What a Binder Needs Against an NTF2 Family Protein

The target is a Nuclear transport factor 2 family protein from Actinomycetes bacterium.

Target sequence: MDTPSDISAWIDKLAIEETIIRYSDAATRGAWDEFEALWTRDAVWEVASPVDGRVVGARAIRESVISNLEGEDFLVQMTHGSVITLHSETHASATTTIHAIARRQGEHDVANYGIYYDELAKVDGVWKFAQRRLQPIYSDFSPLPGIAPISRDELAELR

Starting binder, a 91-residue minibinder: GARFRFVPLTVRVPNDDDDDDVRASAARIRRRIREIARDNNLTAHVQIFVFVEDDDDDDELKITVVVQPPGDDDDENFERFFRELEALDDF

Folding the sequences together gives this model.
């Protein structure tokens, strides 16, 4: 790669990593306008076998994720770094190991571990998800023994 | 893995011109599934995934209910749970 092209590639990888981190951050905080903005308009969100879910459109993805979190005492979603491949100035793919813990009365507590397989597009200078496919790897439904000192509603009201 | 059962459901969203209608419908169906689970002694054995599907006429909810059956014995609570879940399916 030429020197200018090397710098551009590093900037693009950093921007893509920021988009990936913002997903988990927005979901954890319930920042749904920020969450929706991470997606291209006609993006696809999938959860692989055995769940086999698929949603098309940034609005529908937002509503799907919100609907899955209805009644959650808390959700904490964590990303653990990403492997990013740049395919062009405007297209990239990534894999990201994630896990999440959640508690909800009337359902399992859960600790989920998985990998997101992402396709990203640069739209008006901003890297967004064109597709995210979650491959579940491991789920632990044991009751979480710890204490959640703040509710999701209280968290959403913090600045 | 083989100890979990997966039940797909599709539910219509009435009056689907508003995002609040989708959220209200998802909350209602999740509550119904939790009530059915409780009535069948499966409260700790059920996880619910909701996916919003945009349709030309109406929004739909695609739902996957993940169930860990209790014990090794046949359980009429489990079979009743399945029948009650399937009754929620609009399609």
């Amino acid at each position: 790669m030429d020197t200018p092209s090397d710098i551009s590639a590093w900037i693009d990888k950093l921007a893509i990593e920021e988009t990936i981190i913002r997903y988990s951050d927005a979901a954890t905080r319930g920042a749904w306008d920020e969450f929706e903005a991470l997606w291209t308009r006609d993006a696809v969100w999938e959860v692989a076998s055995p769940v086999d879910g698929r949603v098309v459109g940034a609005r529908a993805i937002r509503e799907s994720v919100i609907s899955n979190l209805e009644g959650e005492d808390f959700l904490v979603q964590m990303t653990h770094g990403s492997v990013i491949t740049l395919h062009s100035e405007t297209h990239a793919s990534a894999t990201t190991t994630i896990h999440a813990i959640a508690r909800r009365q009337g359902e399992h507590d859960v600790a989920n571990y998985g990998i997101y397989y992402d396709e990203l597009a640069k739209v008006d200078g901003v890297w967004k998800f064109a597709q995210r496919r979650l491959q579940p790897i491991y789920s632990d439904f044991s009751p979480l023994p710890g204490i959640a000192p703040i509710s999701r509603d209280e968290l959403a009201e913090l600045r | 893995g083989a100890r979990f059962r997966f039940v797909p459901l599709t539910v219509r969203v009435p009056n689907d011109d508003d995002d609040d209608d989708v959220r209200a419908s998802a909350a209602r169906i999740r509550r119904r599934i939790r009530e059915i689970a409780r009535d069948n002694n499966l409260t700790a054995h059920v996880q619910i995934f909701v996916f919003v599907e945009d349709d030309d006429d109406d929004d739909e909810l695609k739902i996957t209910v993940v169930v860990q059956p209790p014990g090794d014995d046949d359980d009429e609570n489990f079979e009743r749970f399945f029948r009650e879940l399937e009754a929620l399916d609009d399609f």

Every structure and every binding effect described here is computed by a model, and none of it is an experimental finding.

1. I48 sits in the binder's strand 2, with its side chain against the target's E107. What happens if that side chain is removed, by the mutation I48G? The change is computed to be strongly unfavorable, and the baseline stays as it is. Isoleucine gives the strand a bulky apolar side chain; glycine has none, and the model no longer places the binder reliably on the target. A likely reason is the lost bulk, though without a dependable pose the contacts cannot confirm it.

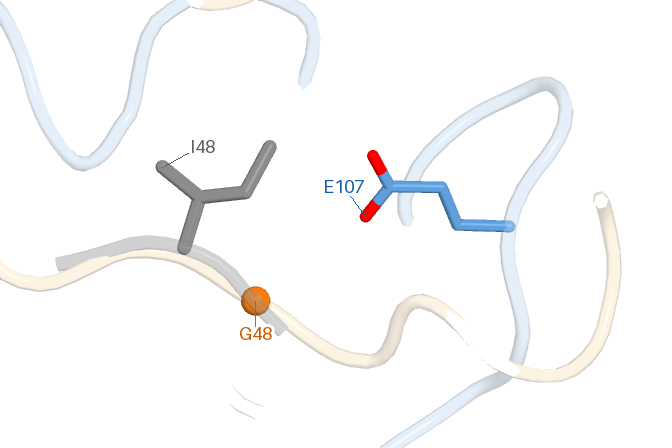
I48G, with the old side chain in gray, the new one in orange and the target's E107 in blue. These views use one predicted model apiece and draw its polar contacts as dashes; some don't hold up in repeat predictions, and the text doesn't count them.

2. Further along strand 2, F51 lies among the target's W45, V47, V51, G53 and V55. Can its ring carry a hydroxyl, as in F51Y? The predicted effect is negative, so F51 remains. Tyrosine keeps the aromatic ring but adds a polar group, and the model finds no dependable placement for the mutant. Perhaps the hydroxyl is poorly suited to such largely apolar surroundings.

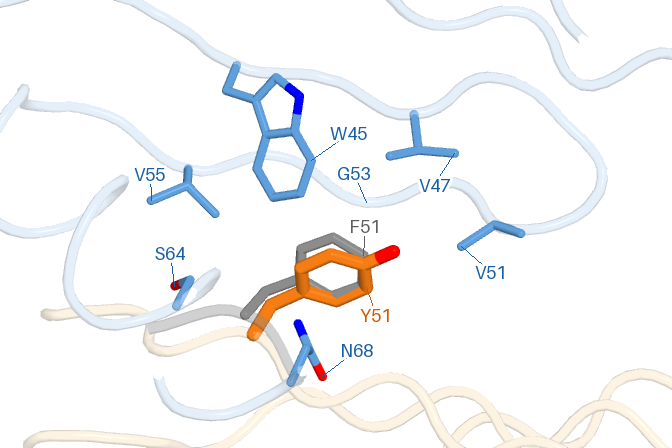
F51Y, with the target's W45, V47, V51, G53, V55, S64 and N68.

3. F49, also in strand 2, touches the target's V51. Would a larger aromatic side chain do more there, as in F49W? By the model, this binder is more likely to bind, and W49 joins the baseline. The tryptophan still meets V51 and now reaches V47 as well. The gain probably comes from its larger apolar surface, which covers more of the target's valines.

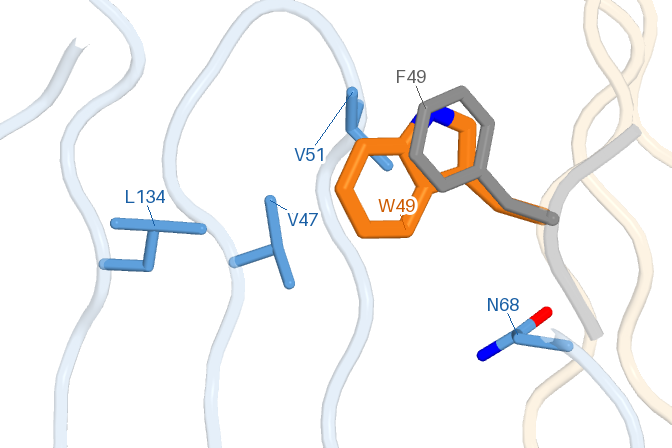
F49W, with the target's V47, V51, N68 and L134.

4. What if two valines of strand 2 change together, V46S + V50L? The pair is computed to be unfavorable, and neither mutation is kept. At position 46, the backbone hydrogen bond to the target's H108 disappears, leaving only slight contact. At position 50, leucine keeps valine's contacts: its side chain against S67 and its backbone bonded to N68. R34 of the binder also loses its contact with G106. The lost bond at 46 may matter most, but the trial doesn't separate the two mutations.

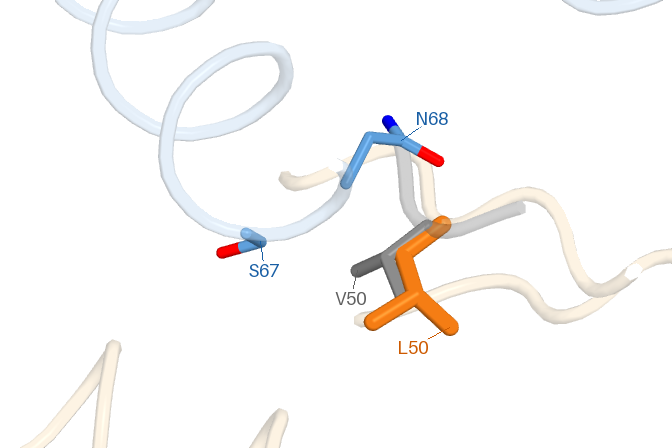
V50L, with the target's S67 and N68.

5. Position 27 is in helix 1, near the target's E70, and position 44 is in a loop, near H108. How does the binder take A27P + A44Q? It is less likely to bind, by the model, and both alanines stay. P27 actually gains contact with E70, while Q44 only grazes H108 and F141. The binder's R23 moves closer to E63 but leaves I66. Proline is a poor fit within a helix, which may outweigh the added contact, though the glutamine could share the blame.

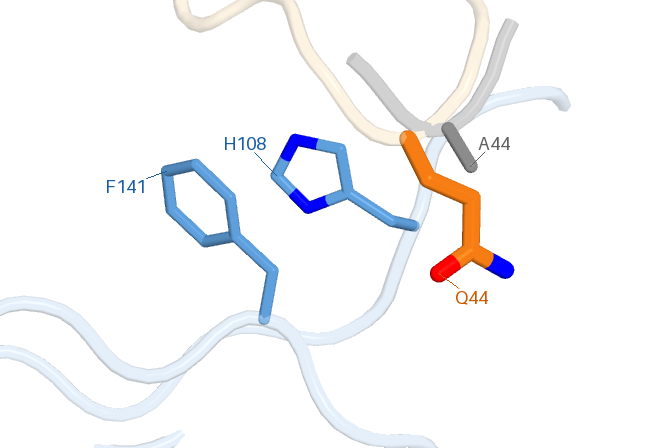
A44Q, with the target's H108 and F141.

6. Can polar side chains stand in for apolar ones at two places at once, F6N in strand 1 and V52Q in strand 2? The predicted effect is close to nil, and the baseline is unchanged. F6 rests on the target's P50; N6 instead bonds through its side chain to the backbone of P50 and V51. Q52 keeps its backbone bond to S64 and its contact with E63, but its side chain loses S64. New hydrogen bonds may roughly repay the lost apolar contact, while the binder's R30 gives up its salt bridge with E107.

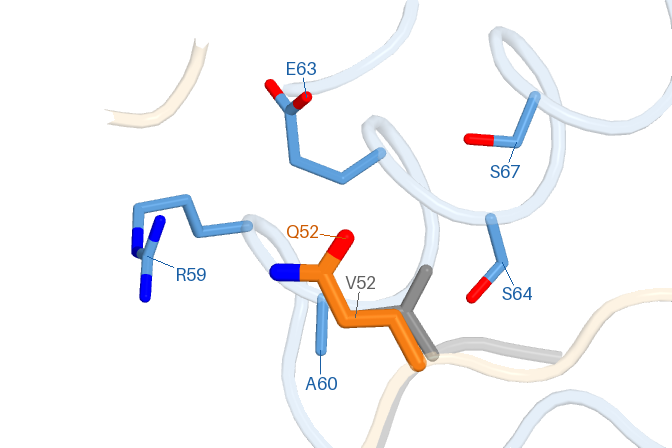
V52Q, with the target's R59, A60, E63, S64 and S67.

7. What do a polar loop residue and a slightly larger strand residue bring together, in A44N + V50I? The pair is computed to be favorable, and both mutations enter the baseline. N44 makes fuller contact with the target's H108 than alanine did. I50 keeps the contact with S67 and the backbone bond to N68, with one more carbon than valine. In helix 1, D19 and R23 also settle against R59 and E63. The added side-chain size may help, but the credit can't be divided between the two.

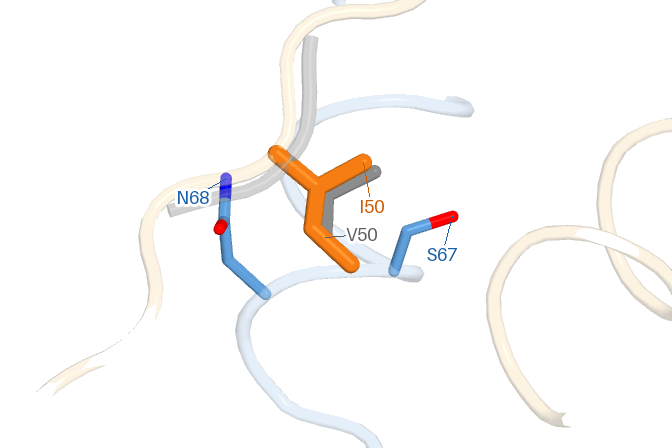
V50I, with the target's S67 and N68.

8. E60, in strand 3, has no steady contact with the target. Does it matter if its charge goes, as in E60S? Hardly: the model predicts about the same binding, and E60 stays. S60 has no steady contact either. The one recorded loss is elsewhere, where D19 no longer rests against R59. A position this far from the target probably has little direct say in binding.

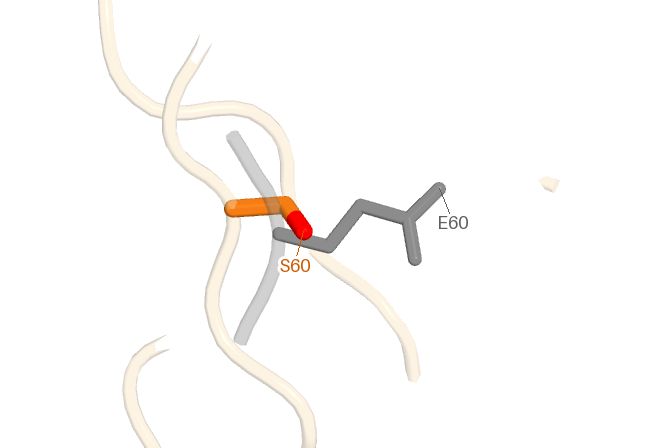
E60S, with no target residue close enough to be drawn.

9. Suppose strand 2 gains a charge and strand 3 a large ring, I48K + T64W. Does the interface survive? The predicted effect is strongly negative, and both mutations are dropped. I48 lightly touches the target's N68 and E107, while T64 lies on V51 and bonds through its side chain to that residue's backbone. With the pair in place, the model gives no trustworthy pose. Lysine's charge might have been expected to suit E107, but any such benefit doesn't rescue the design. Tryptophan may be too bulky for threonine's place, yet the trial cannot say which mutation does the harm.

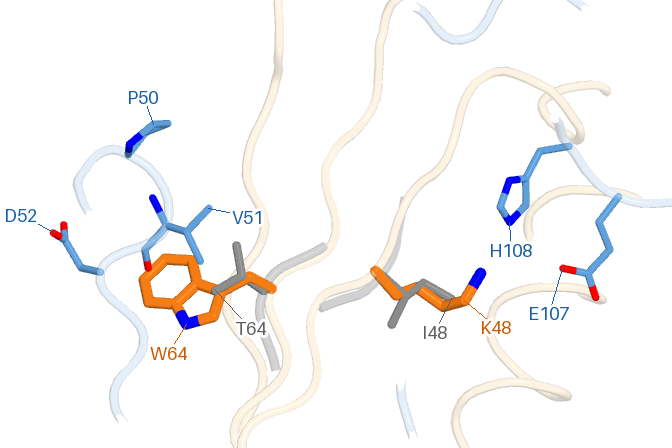
I48K and T64W, with the target's P50, V51, D52, E107 and H108.

10. Is it enough for position 51 to be apolar, or does it need the ring? F51L puts this to the test. The leucine version is less likely to bind, by the model, and F51 is retained. L51 still meets the target's W45, G53 and V55 but loses V47 and V51, and T64 loses its bond to the backbone of V51. Leucine is smaller and not aromatic, so it probably fills this site less well.

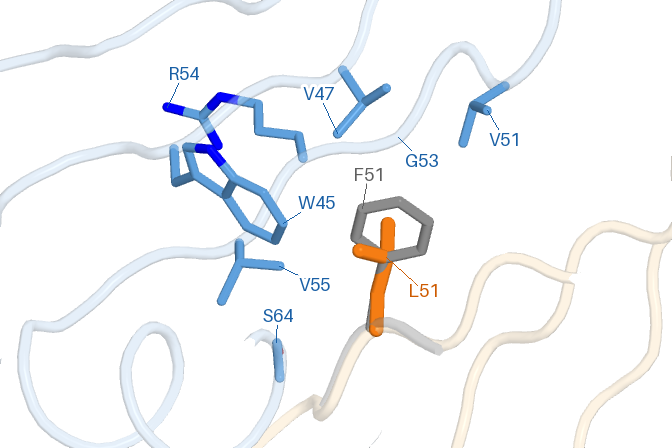
F51L, with the target's W45, V47, V51, G53, R54, V55 and S64.

11. R30, in helix 1, forms a salt bridge with the target's E107 but sits near R104, which has the same charge. Would a different positive side chain fare better, as in R30K? The change is computed to be favorable, and K30 joins the baseline. Lysine keeps the bonds to the backbone of S67 and N68, adds one to that of E70, and trades the salt bridge with E107 for one with E70. The unfavorable approach to R104 is gone, which may explain the gain. Nearby, the binder's R34 now bonds to H108, and W49 reaches W45.

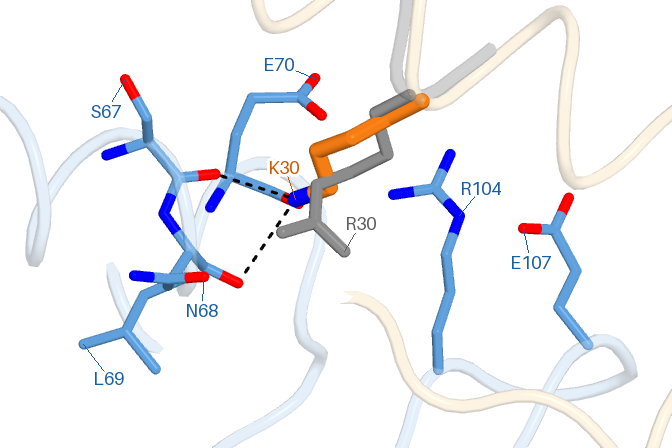
R30K, with the target's S67, N68, L69, E70, R104 and E107.

12. Does position 52 in strand 2 profit from one more carbon, as in V52I? The predicted effect is neutral, and V52 stays. I52 keeps all of valine's contacts, lying against the target's E63 and S64 with its backbone bonded to S64. Its neighbor I50, however, loses contact with S67. The extra carbon probably finds little new to touch.

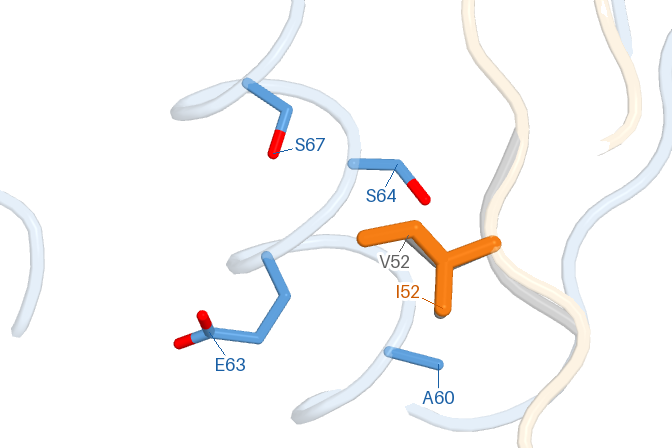
V52I, with the target's A60, E63, S64 and S67.

13. H45 is a loop residue that only grazes the target's F141. Would an apolar ring suit that neighbor better, as in H45F? The model says no: the predicted effect is negative, and H45 is kept. F45 has the same slight contact with F141, while W49 loses W45 of the target. That loss may contribute, but the contacts at position 45 itself don't explain the result.

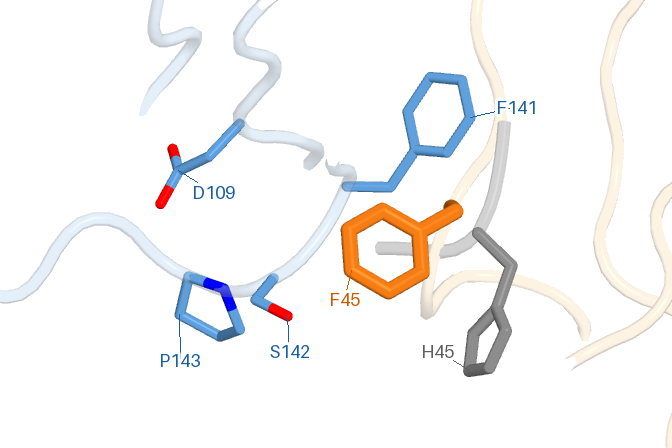
H45F, with the target's D109, F141, S142 and P143.

14. How much rests on the two phenylalanines near the start of the chain, when F4I + F6Y replaces both? Little, it seems: binding is predicted to be about the same, and the baseline keeps F4 and F6. I4 loses the contacts that F4 makes with the target's S139 and F141. Y6 still lies on P50. Any cost at position 4 may be small, or offset by position 6; the pair cannot tell us which.

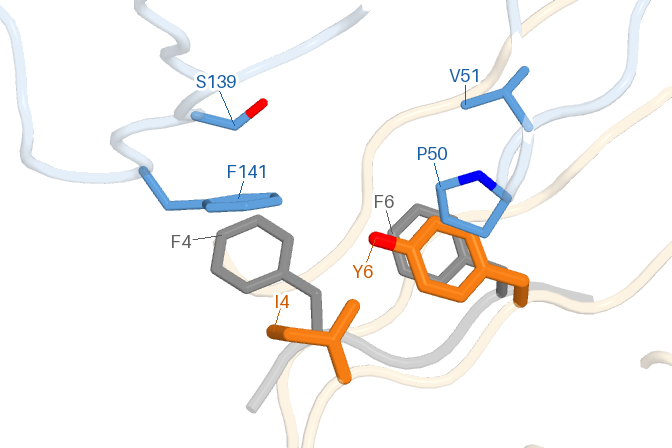
F4I and F6Y, with the target's P50, V51, S139 and F141.

15. T43, in the loop before strand 2, touches the target's E107. Is its side chain needed, or will T43A do? The trimmed version comes out level with the baseline, which keeps T43. A43 has only light contact with E107 and H108. Threonine's side chain is small to begin with, so there is probably little to lose.

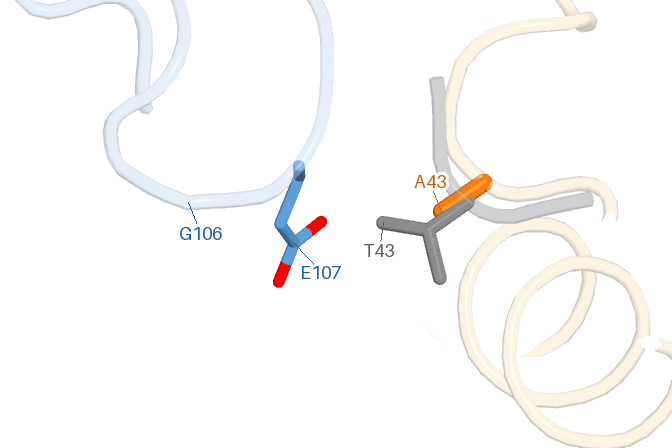
T43A, with the target's G106 and E107.

16. What remains at position 51 when nearly the whole side chain goes, as in F51A? The mutant is less likely to bind, by the model, and F51 stays. A51 only brushes R54, V55 and S64, losing W45, V47, V51 and G53. W49 picks up G53, and R34 forms a salt bridge with E70, but K30 loses its own. These new contacts apparently don't make up for the missing aromatic bulk.

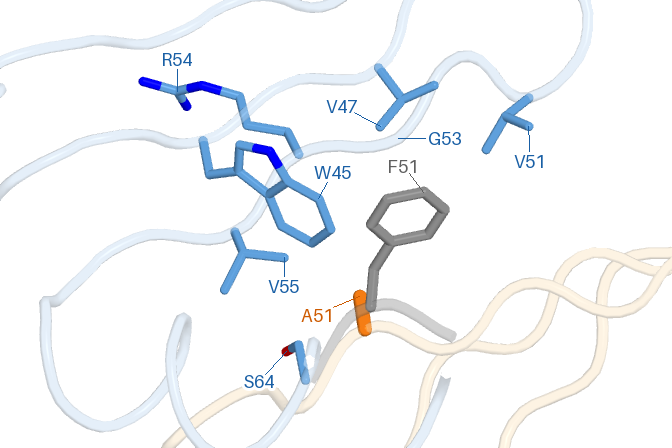
F51A, with the target's W45, V47, V51, G53, R54, V55 and S64.

The best design is therefore the baseline left after R30K, which carries F49W, A44N, V50I and R30K. It is predicted to bind far better than the start.

Final binder: GARFRFVPLTVRVPNDDDDDDVRASAARIKRRIREIARDNNLTNHVQIWIFVEDDDDDDELKITVVVQPPGDDDDENFERFFRELEALDDF

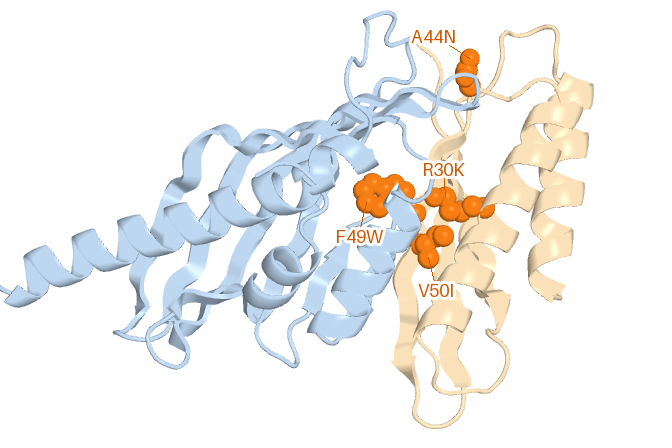
The whole final complex, with the target in pale blue, the binder in pale orange and the side chains that differ from the start as orange spheres.

What, then, does this target want from a binder? The predictions favor a strand with large apolar side chains facing W45, V47, V51 and V55. Position 51 carries much of this: phenylalanine is preferred to tyrosine, leucine and alanine, so both the ring and its apolar character seem to count. Position 49 favors tryptophan over phenylalanine. Position 48 should not be glycine, and lysine there is doubtful, having failed alongside T64W. Isoleucine at 50 looks suitable, though it was only tried together with A44N.

On the helix, the target's acidic residues call for positive charge, and lysine is favored over arginine at position 30, where it meets E70 and avoids R104. Positions 43, 52 and 60 tolerate the single mutations tried, and 4 and 6 look tolerant within pairs. The predictions advise against phenylalanine at 45, and caution against proline at 27 and serine at 46, since each of those two was tested only with a partner.